Changing an antibody Fv against a putative pterin-4-alpha-carbinolamine dehydratase

An asparagine on a helix of the target, a putative pterin-4-alpha-carbinolamine dehydratase from Deinococci, lay where heavy- and light-chain loops of an antibody Fv met. All structures and binding effects described here were computed rather than measured.

Target sequence: MATKLGEKEIENALKNLPGWQLTQGRIEKTYKFDSYAHGVSFAVRVALLAEKTNHHPDSLEIMWGRVKVAYVTHSAGGVTPLDLEAAAQVDALA

Starting Fv: VH: QVQLQQSGPRLVRPSQTLSLTCAISGDSISSRLSLWSWIRQSPSRGLEWLGRTFYAGGGRNDYAVSVKSRITVNPDTSRNQFTLQLNSVTPEDTALYYCARSPLTSNAFDIWGQGTLVTVSS VL: QSALTQPASVSGSPGQSITISCTGTSSLIGDNDVLSWYQQHPDKAPKVLLYEVSKRPSGVSSRFSGSKSGNTASLTISGLQAEDQADYHCSSLTDDRTFVFGGGTKLTVL

A model of the two together, with the target as the first chain:
């Protein structure tokens, strides 16, 4: 069962998750890639991870040479430990 | 009730590898919001954080610059423990070694092992 | 020499209040709330007293309080007791995801 985290708790946790930022109530990170195809490959792996863990990004955006991943737990009304776990797991895929 | 129990040799010769084990009870090494550290203490340097492992999906390690070339911290989920390996030790590595847990959200070492005094000498 | 500077020793009498300082940089203290304090009795492992500058874990006496001003963090112990005689350490998380400890302060209760 996931509990909404306070903003200071989130910011302190993000010190351990380089490139993740708290923006408009979500945690987000943009990954850069040498090609569109590498970005698509990464995004597919993120989506498959989400299916395996049953916790999905709020958004997963494939752009030219970049992929943006965002997490929030809507049922809790904010960022929870599940979102922080997911962020760490996504970093391990990159 | 979380406890960290340390084990390993108390005497290591110069140039060898120092290996210590930290066994976890009452919590899991695979707890995805906990980080697992090694910290040592000596009269000349006080408390010195060495490195940690973060299990979240793949095991990510952070190491102190002073030991980065010689240190490995390994999680072992099957035995619910993690290990320190410090290569090429010298007498300056003589210290009291601790393992410790920290939550991702506080970054404070809230549980410590009992300590293992390791002497490096011939 | 540690990047976090603490006085080597402080002393006080039972019932008094004392303060232990921990001075660093803006990246370690001034702009950084990941700052913790530990108490260590002889032959024992450190025990966390405060985290996030001023938060007390469950079971830690309200006689221990924390604050910071500029690049200096402070641990204040009120109502000093004999059992408060111990070493005290501050720590901070760096921008590079490493931890730094202060050199430690020996508190003597006279």
């Amino acid at each position: 069962m996931a509990t909404k985290l306070g903003e200071k708790e989130i910011e302190n946790a993000l010190k351990n998750l380089p490139g993740w930022q708290l923006t408009q109530g979500r945690i987000e990170k943009t990954y850069k890639f040498d090609s569109y195809a590498h970005g698509v490959s990464f995004a597919v792996r993120v989506a498959l991870l989400a299916e395996k863990t049953n916790h999905h990004p709020d958004s997963l955006e494939i752009m030219w040479g970049r992929v943006k991943v965002a997490y929030v737990t809507h049922s809790a009304g904010g960022v929870t430990p599940l979102d922080l776990e997911a962020a760490a797991q996504v970093d391990a895929l990159a | 009730q979380v406890q960290l129990q340390q084990s390993g040799p108390r005497l290591v010769r110069p140039s060898q590898t120092l290996s210590l084990t930290c066994a976890i009870s009452g919590d899991s090494i695979s707890s995805r919001l906990s980080l697992w550290s090694w910290i040592r203490q000596s009269p000349s340097r006080g408390l010195e954080w060495l490195g940690r492992t973060f299990y979240a999906g793949g095991g990510r390690n952070d190491y102190a610059v002073s030991v980065k070339s010689r240190i490995t911290v390994n999680p072992d989920t099957s035995r619910n423990q993690f290990t320190l390996q410090l290569n090429s030790v010298t007498p300056e590595d003589t210290a009291l070694y601790y393992c410790a847990r920290s939550p991702l959200t506080s970054n404070a070492f809230d549980i410590w092992g009992q300590g293992t005094l390791v002497t490096v000498s011939s | 020499q540690s990047a976090l500077t603490q006085p080597a020793s402080v002393s006080g009498s039972p019932g008094q209040s004392i303060t232990i300082s921990c001075t660093g940089t803006s990246s370690l203290i001034g702009d950084n709330d990941v700052l913790s304090w530990y108490q260590q009795h002889p032959d024992k492992a450190p025990k966390v007293l405060l985290y996030e500058v001023s938060k007390r874990p469950s079971g830690v006496s309200s006689r221990f309080s924390g604050s910071k001003s500029g690049n200096t963090a402070s641990l204040t112990i009120s109502g000093l007791q004999a059992e408060d005689q111990a070493d005290y350490h501050c720590s901070s998380l760096t921008d590079d995801r490493t931890f730094v400890f202060g050199g430690g302060t020996k508190l003597t209760v006279l």

Binder residues carry H: or L: for the heavy or light chain, and target residues have no prefix. Numbering is sequential along each chain.

At the start, that asparagine, N16, formed hydrogen bonds with H:R52 and H:N107 and, through its backbone, with H:R60. The light chain met nearby K8, N12, K15 and P18, while the heavy chain also reached a second helical stretch at P81, L84, E85 and A88. Each round was made from, and compared with, the baseline: the best design up to that point.

1. H:R60G and L:E52Y together left the Fv a far weaker predicted binder. Glycine in CDR-H2 gave up the arginine's hydrogen bond to the N16 backbone. In CDR-L2, glutamate had rested against K8 and hydrogen-bonded to N12, whereas tyrosine lay against E9 and N12. The whole pose shifted. Losing polar contacts may have been the cost, but neither change could be blamed separately, and both were dropped.

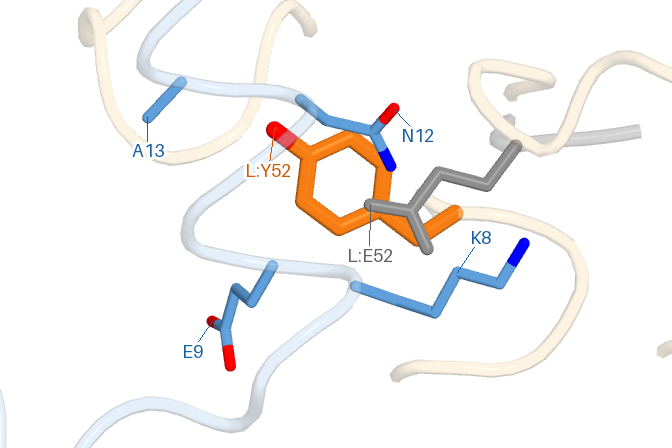
The L:E52Y site, with the old side chain in gray, the new one in orange and target residues K8, E9, N12 and A13 in blue. Each close-up shows one of several predicted models, with close polar atoms joined by dashes; the description keeps to bonds found in a majority of the models.

2. As a result of H:N107Y, predicted affinity was lost. The CDR-H3 asparagine had hydrogen-bonded to N16 and the N12 backbone. Tyrosine bonded to the backbones of both and leaned on N12, but H:L104 came away from L84 and L:R97 from P18. The ring probably fitted this polar spot less well than a compact amide, and the baseline stood.

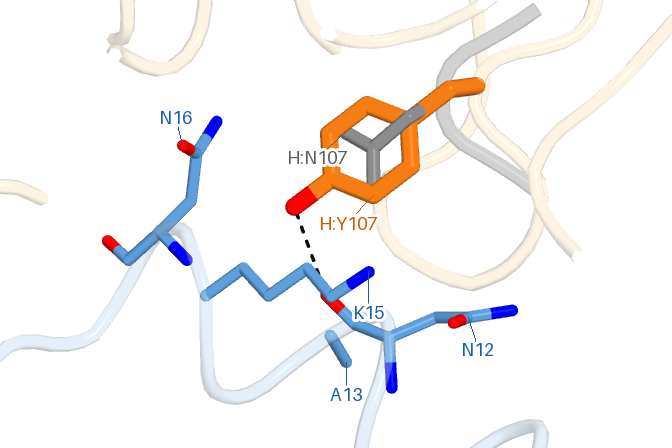
H:N107Y with target residues N12, A13, K15 and N16.

3. Once H:R52E was in the sequence, computed affinity was far lower. The CDR-H2 arginine had hydrogen-bonded to N16; with glutamate, the Fv could not be placed reliably on the target. Reversing the charge and removing a hydrogen-bond donor may have disrupted the site, though there were no dependable contacts to confirm it. Arginine stayed.

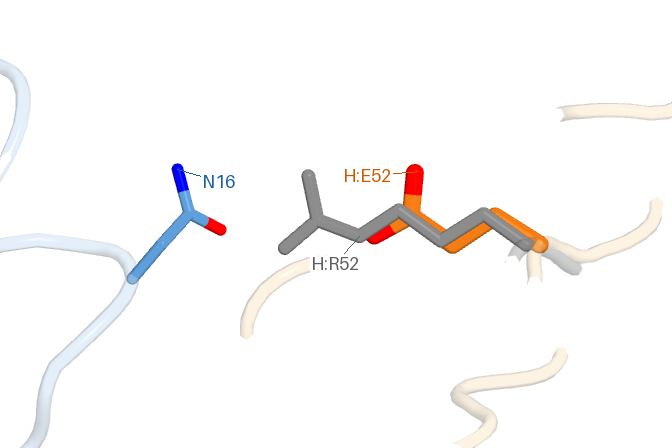
H:R52E beside target residue N16.

4. If tested, H:F54P was expected to come out about level with the baseline. Proline lost the CDR-H2 ring's contact with A88, and H:R60 lost its bond to the N16 backbone. New contacts may have compensated: H:R32 with Q89, H:L35 with N16 and H:Y55 with L17. The change was not kept.

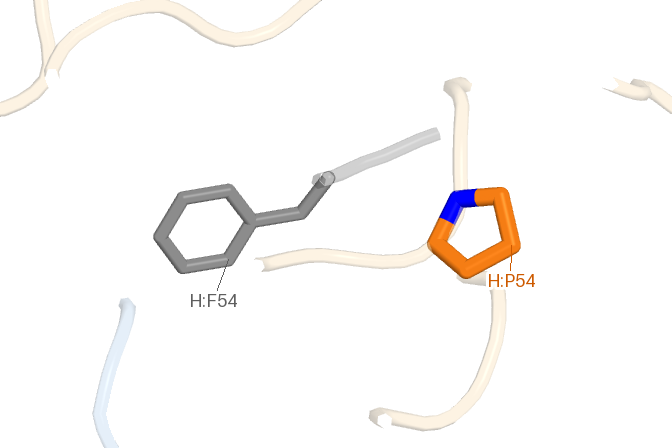
H:F54P, with the old binder laid onto the new pose and no target residue near enough to draw.

5. According to the structural model, H:T105I increased binding. Threonine in CDR-H3 had only grazed L5, E9, N12, A13 and L84, whereas isoleucine settled against P81 and L84. Replacing a hydroxyl with hydrocarbon probably suited this nonpolar patch. Around it, H:L104 traded A13 and L84 for L17, H:F54 also reached L17, H:R32 met Q89, and H:L33 left P81. This design became the baseline.

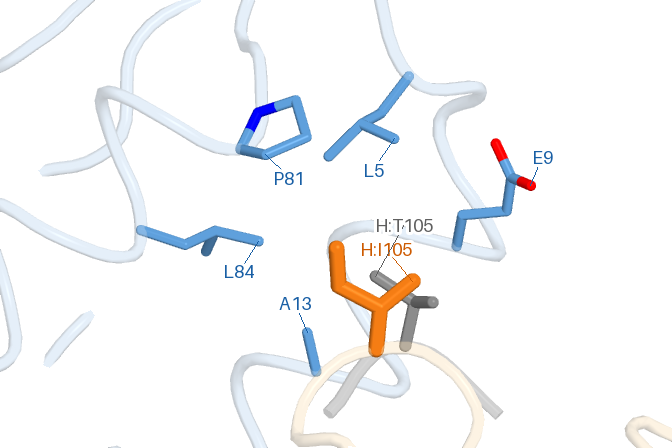
H:T105I among target residues L5, E9, A13, P81 and L84.

6. Carrying H:R52N, the Fv was predicted to bind much like the baseline. Asparagine lost the arginine's hydrogen bond to N16 and made no lasting contact of its own. However, H:L35 moved against N16, and H:L104 returned from L17 to A13 and L84. The bond thus appeared dispensable with a small, neutral, polar replacement, but the change was not adopted.

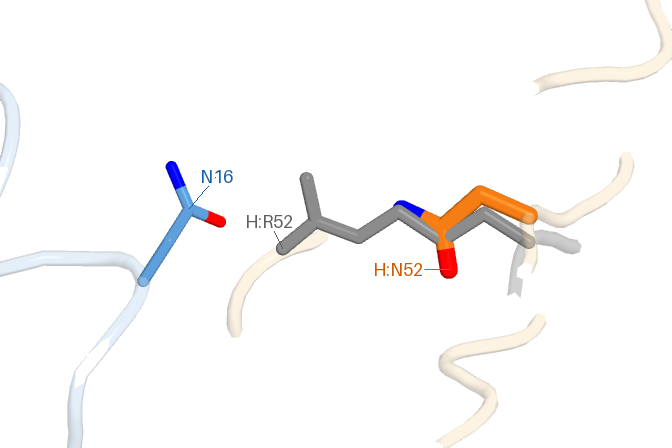
H:R52N beside target residue N16.

7. H:G58A left the Fv about as good a binder in the prediction. Glycine in CDR-H2 had brushed A92, and alanine only brushed D91 and A92, while L:D33 lost its packing against K8. An extra methyl group at the rim seemed to offer little, and glycine remained.

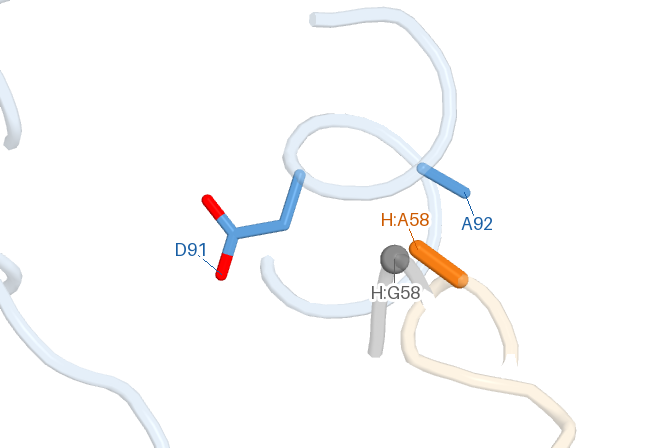
H:G58A with target residues D91 and A92.

8. As a result of H:R52I, much of the modelled affinity was lost. The hydrogen bond to N16 disappeared and H:L35 moved in, but both had also happened with asparagine, so the missing bond alone could not explain the drop. H:L104 again left L17, this time without regaining A13 and L84, and L:D33 stopped packing against K8. A branched, nonpolar side chain may have suited these polar surroundings poorly. It was discarded.

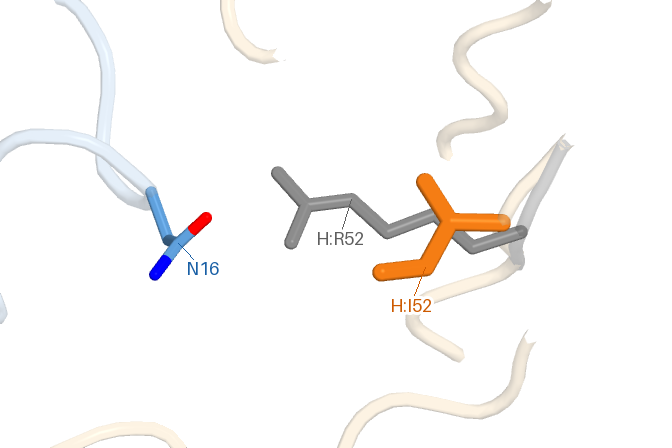
H:R52I beside target residue N16.

9. Once H:N107R was in place, predicted affinity was far lower. Where asparagine had bonded to N16 and the N12 backbone, arginine yielded no trustworthy pose. Together with the tyrosine result, this suggested limited room for a large side chain, so asparagine was retained.

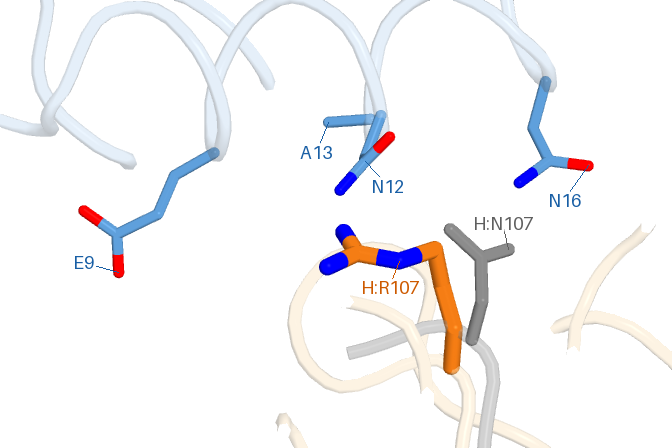
H:N107R with target residues E9, N12, A13 and N16.

10. Put to a test, L:R97N was expected to finish far behind the baseline. The CDR-L3 arginine had lain along K15 and P18; asparagine instead hydrogen-bonded to the K15 backbone. H:L35 gained contact with N16, and L:D33 lost its packing on K8. The new bond apparently could not replace the surface covered by a long side chain, and the change was dropped.

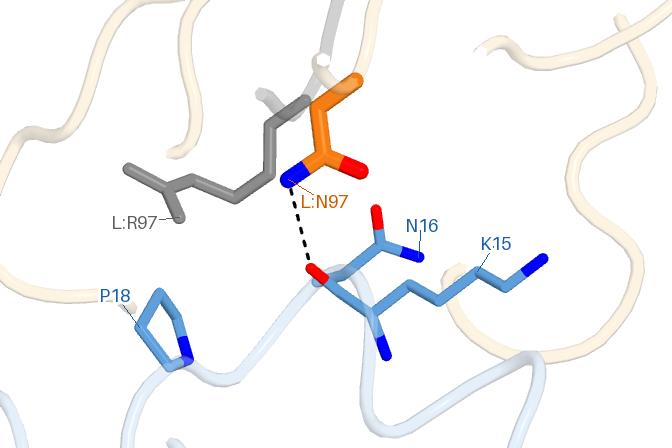
L:R97N with target residues K15, N16 and P18.

11. According to the model, H:S31N and H:R32Y together increased binding. In CDR-H1, neither serine nor asparagine at H:31 held a contact with the target. Tyrosine kept the arginine's contacts with E85 and Q89 and added A88, while H:L33 reached L84. A flat ring lying along the helix was a plausible explanation, but neither change was tried alone. Both entered the baseline.

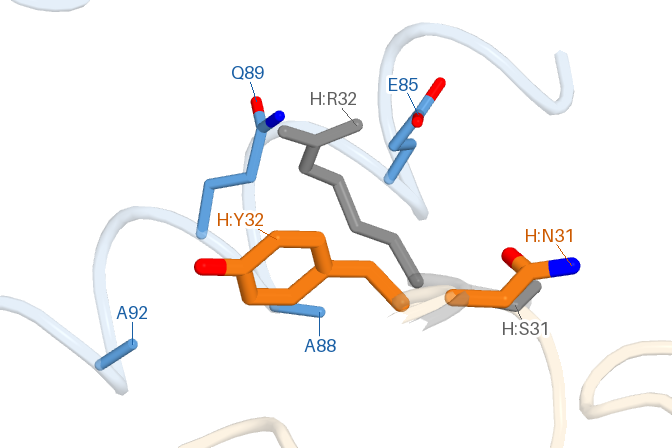
H:R32Y and H:S31N with target residues E85, A88, Q89 and A92.

12. Carrying H:L35F, the Fv was computed to bind worse than the baseline. Leucine in CDR-H1 had hardly reached N16, and phenylalanine pressed against it. That added contact did not explain the decline, although the ring may have crowded the polar groups around N16. Leucine stayed.

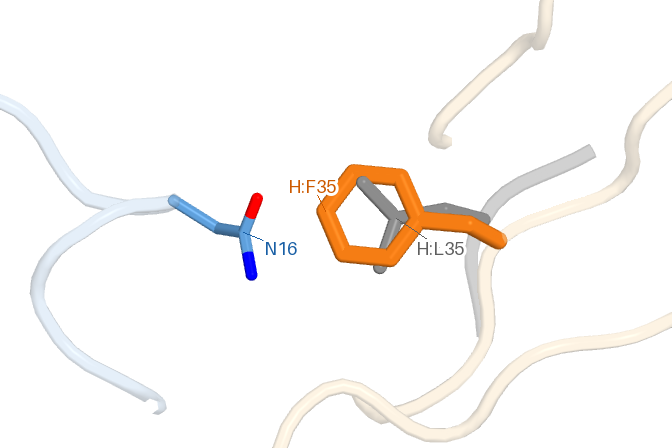
H:L35F beside target residue N16.

13. H:S34L left the Fv a roughly equal predicted binder. Neither side chain at this CDR-H1 position engaged the target consistently, which probably explained the indifference. H:I105 picked up a contact with L5, but the baseline was unchanged.

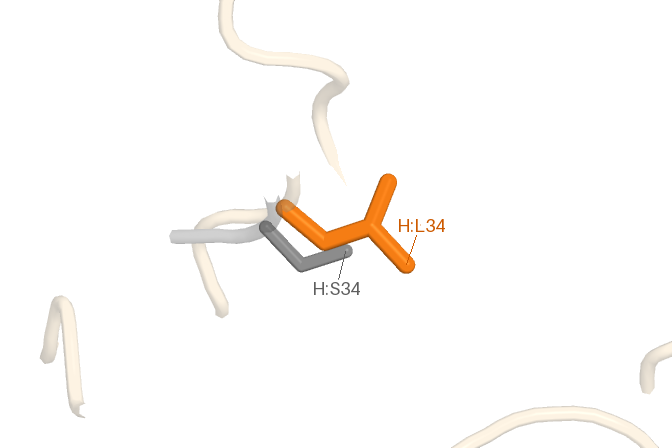
H:S34L, with no target residue near enough to draw.

14. As a result of L:V34A, predicted affinity was neither clearly gained nor lost. Valine in CDR-L1 had touched N12 and K15, and the smaller alanine kept only K15. L:N32 lost a hydrogen bond to K15, while L:D95 formed a salt bridge with it and the H:L104 backbone bonded to N16. These shifts may have cancelled out, and valine was retained.

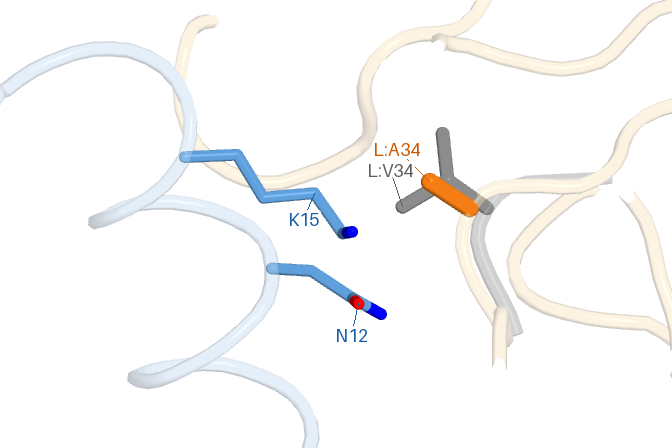
L:V34A with target residues N12 and K15.

15. Once H:R60Q was in the sequence, computed affinity was essentially unchanged. In this baseline the arginine only skimmed N16, L17, P18 and D91, and glutamine skimmed N16 and P18. Exchanging one loosely engaged polar side chain for another seemed to matter little. The change was not carried forward.

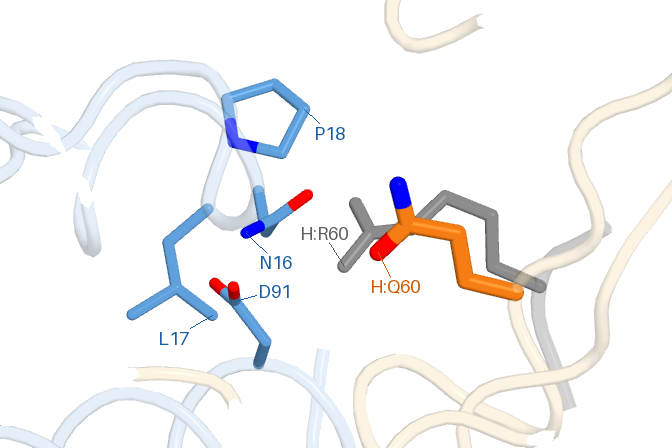
H:R60Q with target residues N16, L17, P18 and D91.

16. If tested, H:A56G was expected to come out ahead of the baseline. Alanine in CDR-H2 had rested on A88, whereas glycine scarcely touched it, and H:I105 gained contact with L5. The contacts gave no clear explanation, but removing the methyl group may have let the loop settle more comfortably against the helix. The change was kept.

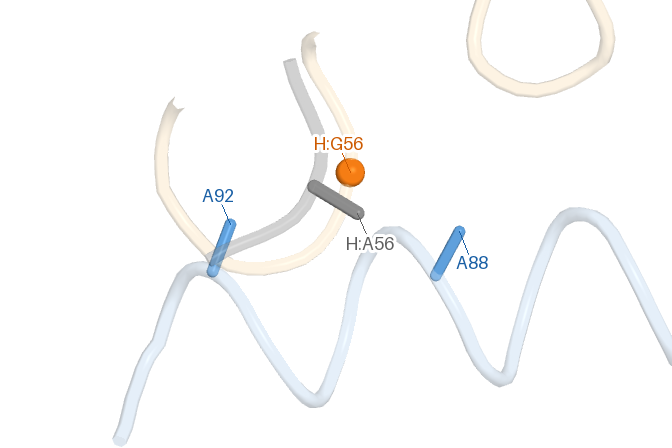
H:A56G with target residues A88 and A92.

The best design overall came from round 16 and combined H:S31N, H:R32Y, H:A56G and H:T105I with the original light chain. It was predicted to bind far better than the starting Fv, and its interface was modelled with confidence.

Final Fv: VH: QVQLQQSGPRLVRPSQTLSLTCAISGDSISNYLSLWSWIRQSPSRGLEWLGRTFYGGGGRNDYAVSVKSRITVNPDTSRNQFTLQLNSVTPEDTALYYCARSPLISNAFDIWGQGTLVTVSS VL: QSALTQPASVSGSPGQSITISCTGTSSLIGDNDVLSWYQQHPDKAPKVLLYEVSKRPSGVSSRFSGSKSGNTASLTISGLQAEDQADYHCSSLTDDRTFVFGGGTKLTVL

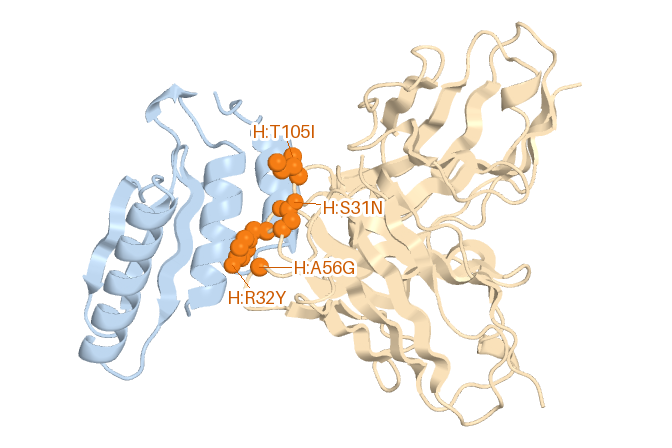
The whole final complex, with the target in pale blue, the binder in pale orange and side chains that differ from the start as orange spheres.

Around N12 and N16, the predictions favored polar partners of suitable size. H:107 did best as a compact asparagine, bonding to N16 and the N12 backbone. H:52 accepted arginine or asparagine. Beside them, the long L:R97 covered K15 and P18. The final light chain also met K15 through L:N32, L:V34 and L:L93, and formed salt bridges from L:D33 to K8 and from L:K55 to E9, although of these binder positions only L:34 was varied.

Along the helix from P81 to Q89, the predictions favored nonpolar contact and a close fit. Isoleucine at H:105 covered P81 and L84 together with L5, and H:L33 lay on L84 and E85. Tyrosine at H:32, favored as a pair with H:N31, rested on A88 and Q89. Glycine was preferred at H:56, next to a backbone hydrogen bond between H:G57 and A88.

The predictions argued against bulky replacements at H:107 or H:35, glutamate or isoleucine at H:52, shortening L:R97 to asparagine, and the combination of H:R60G with L:E52Y. Overall, they favored a binder that kept the surroundings of N16 polar and uncrowded while fitting hydrophobic side chains against the second helix.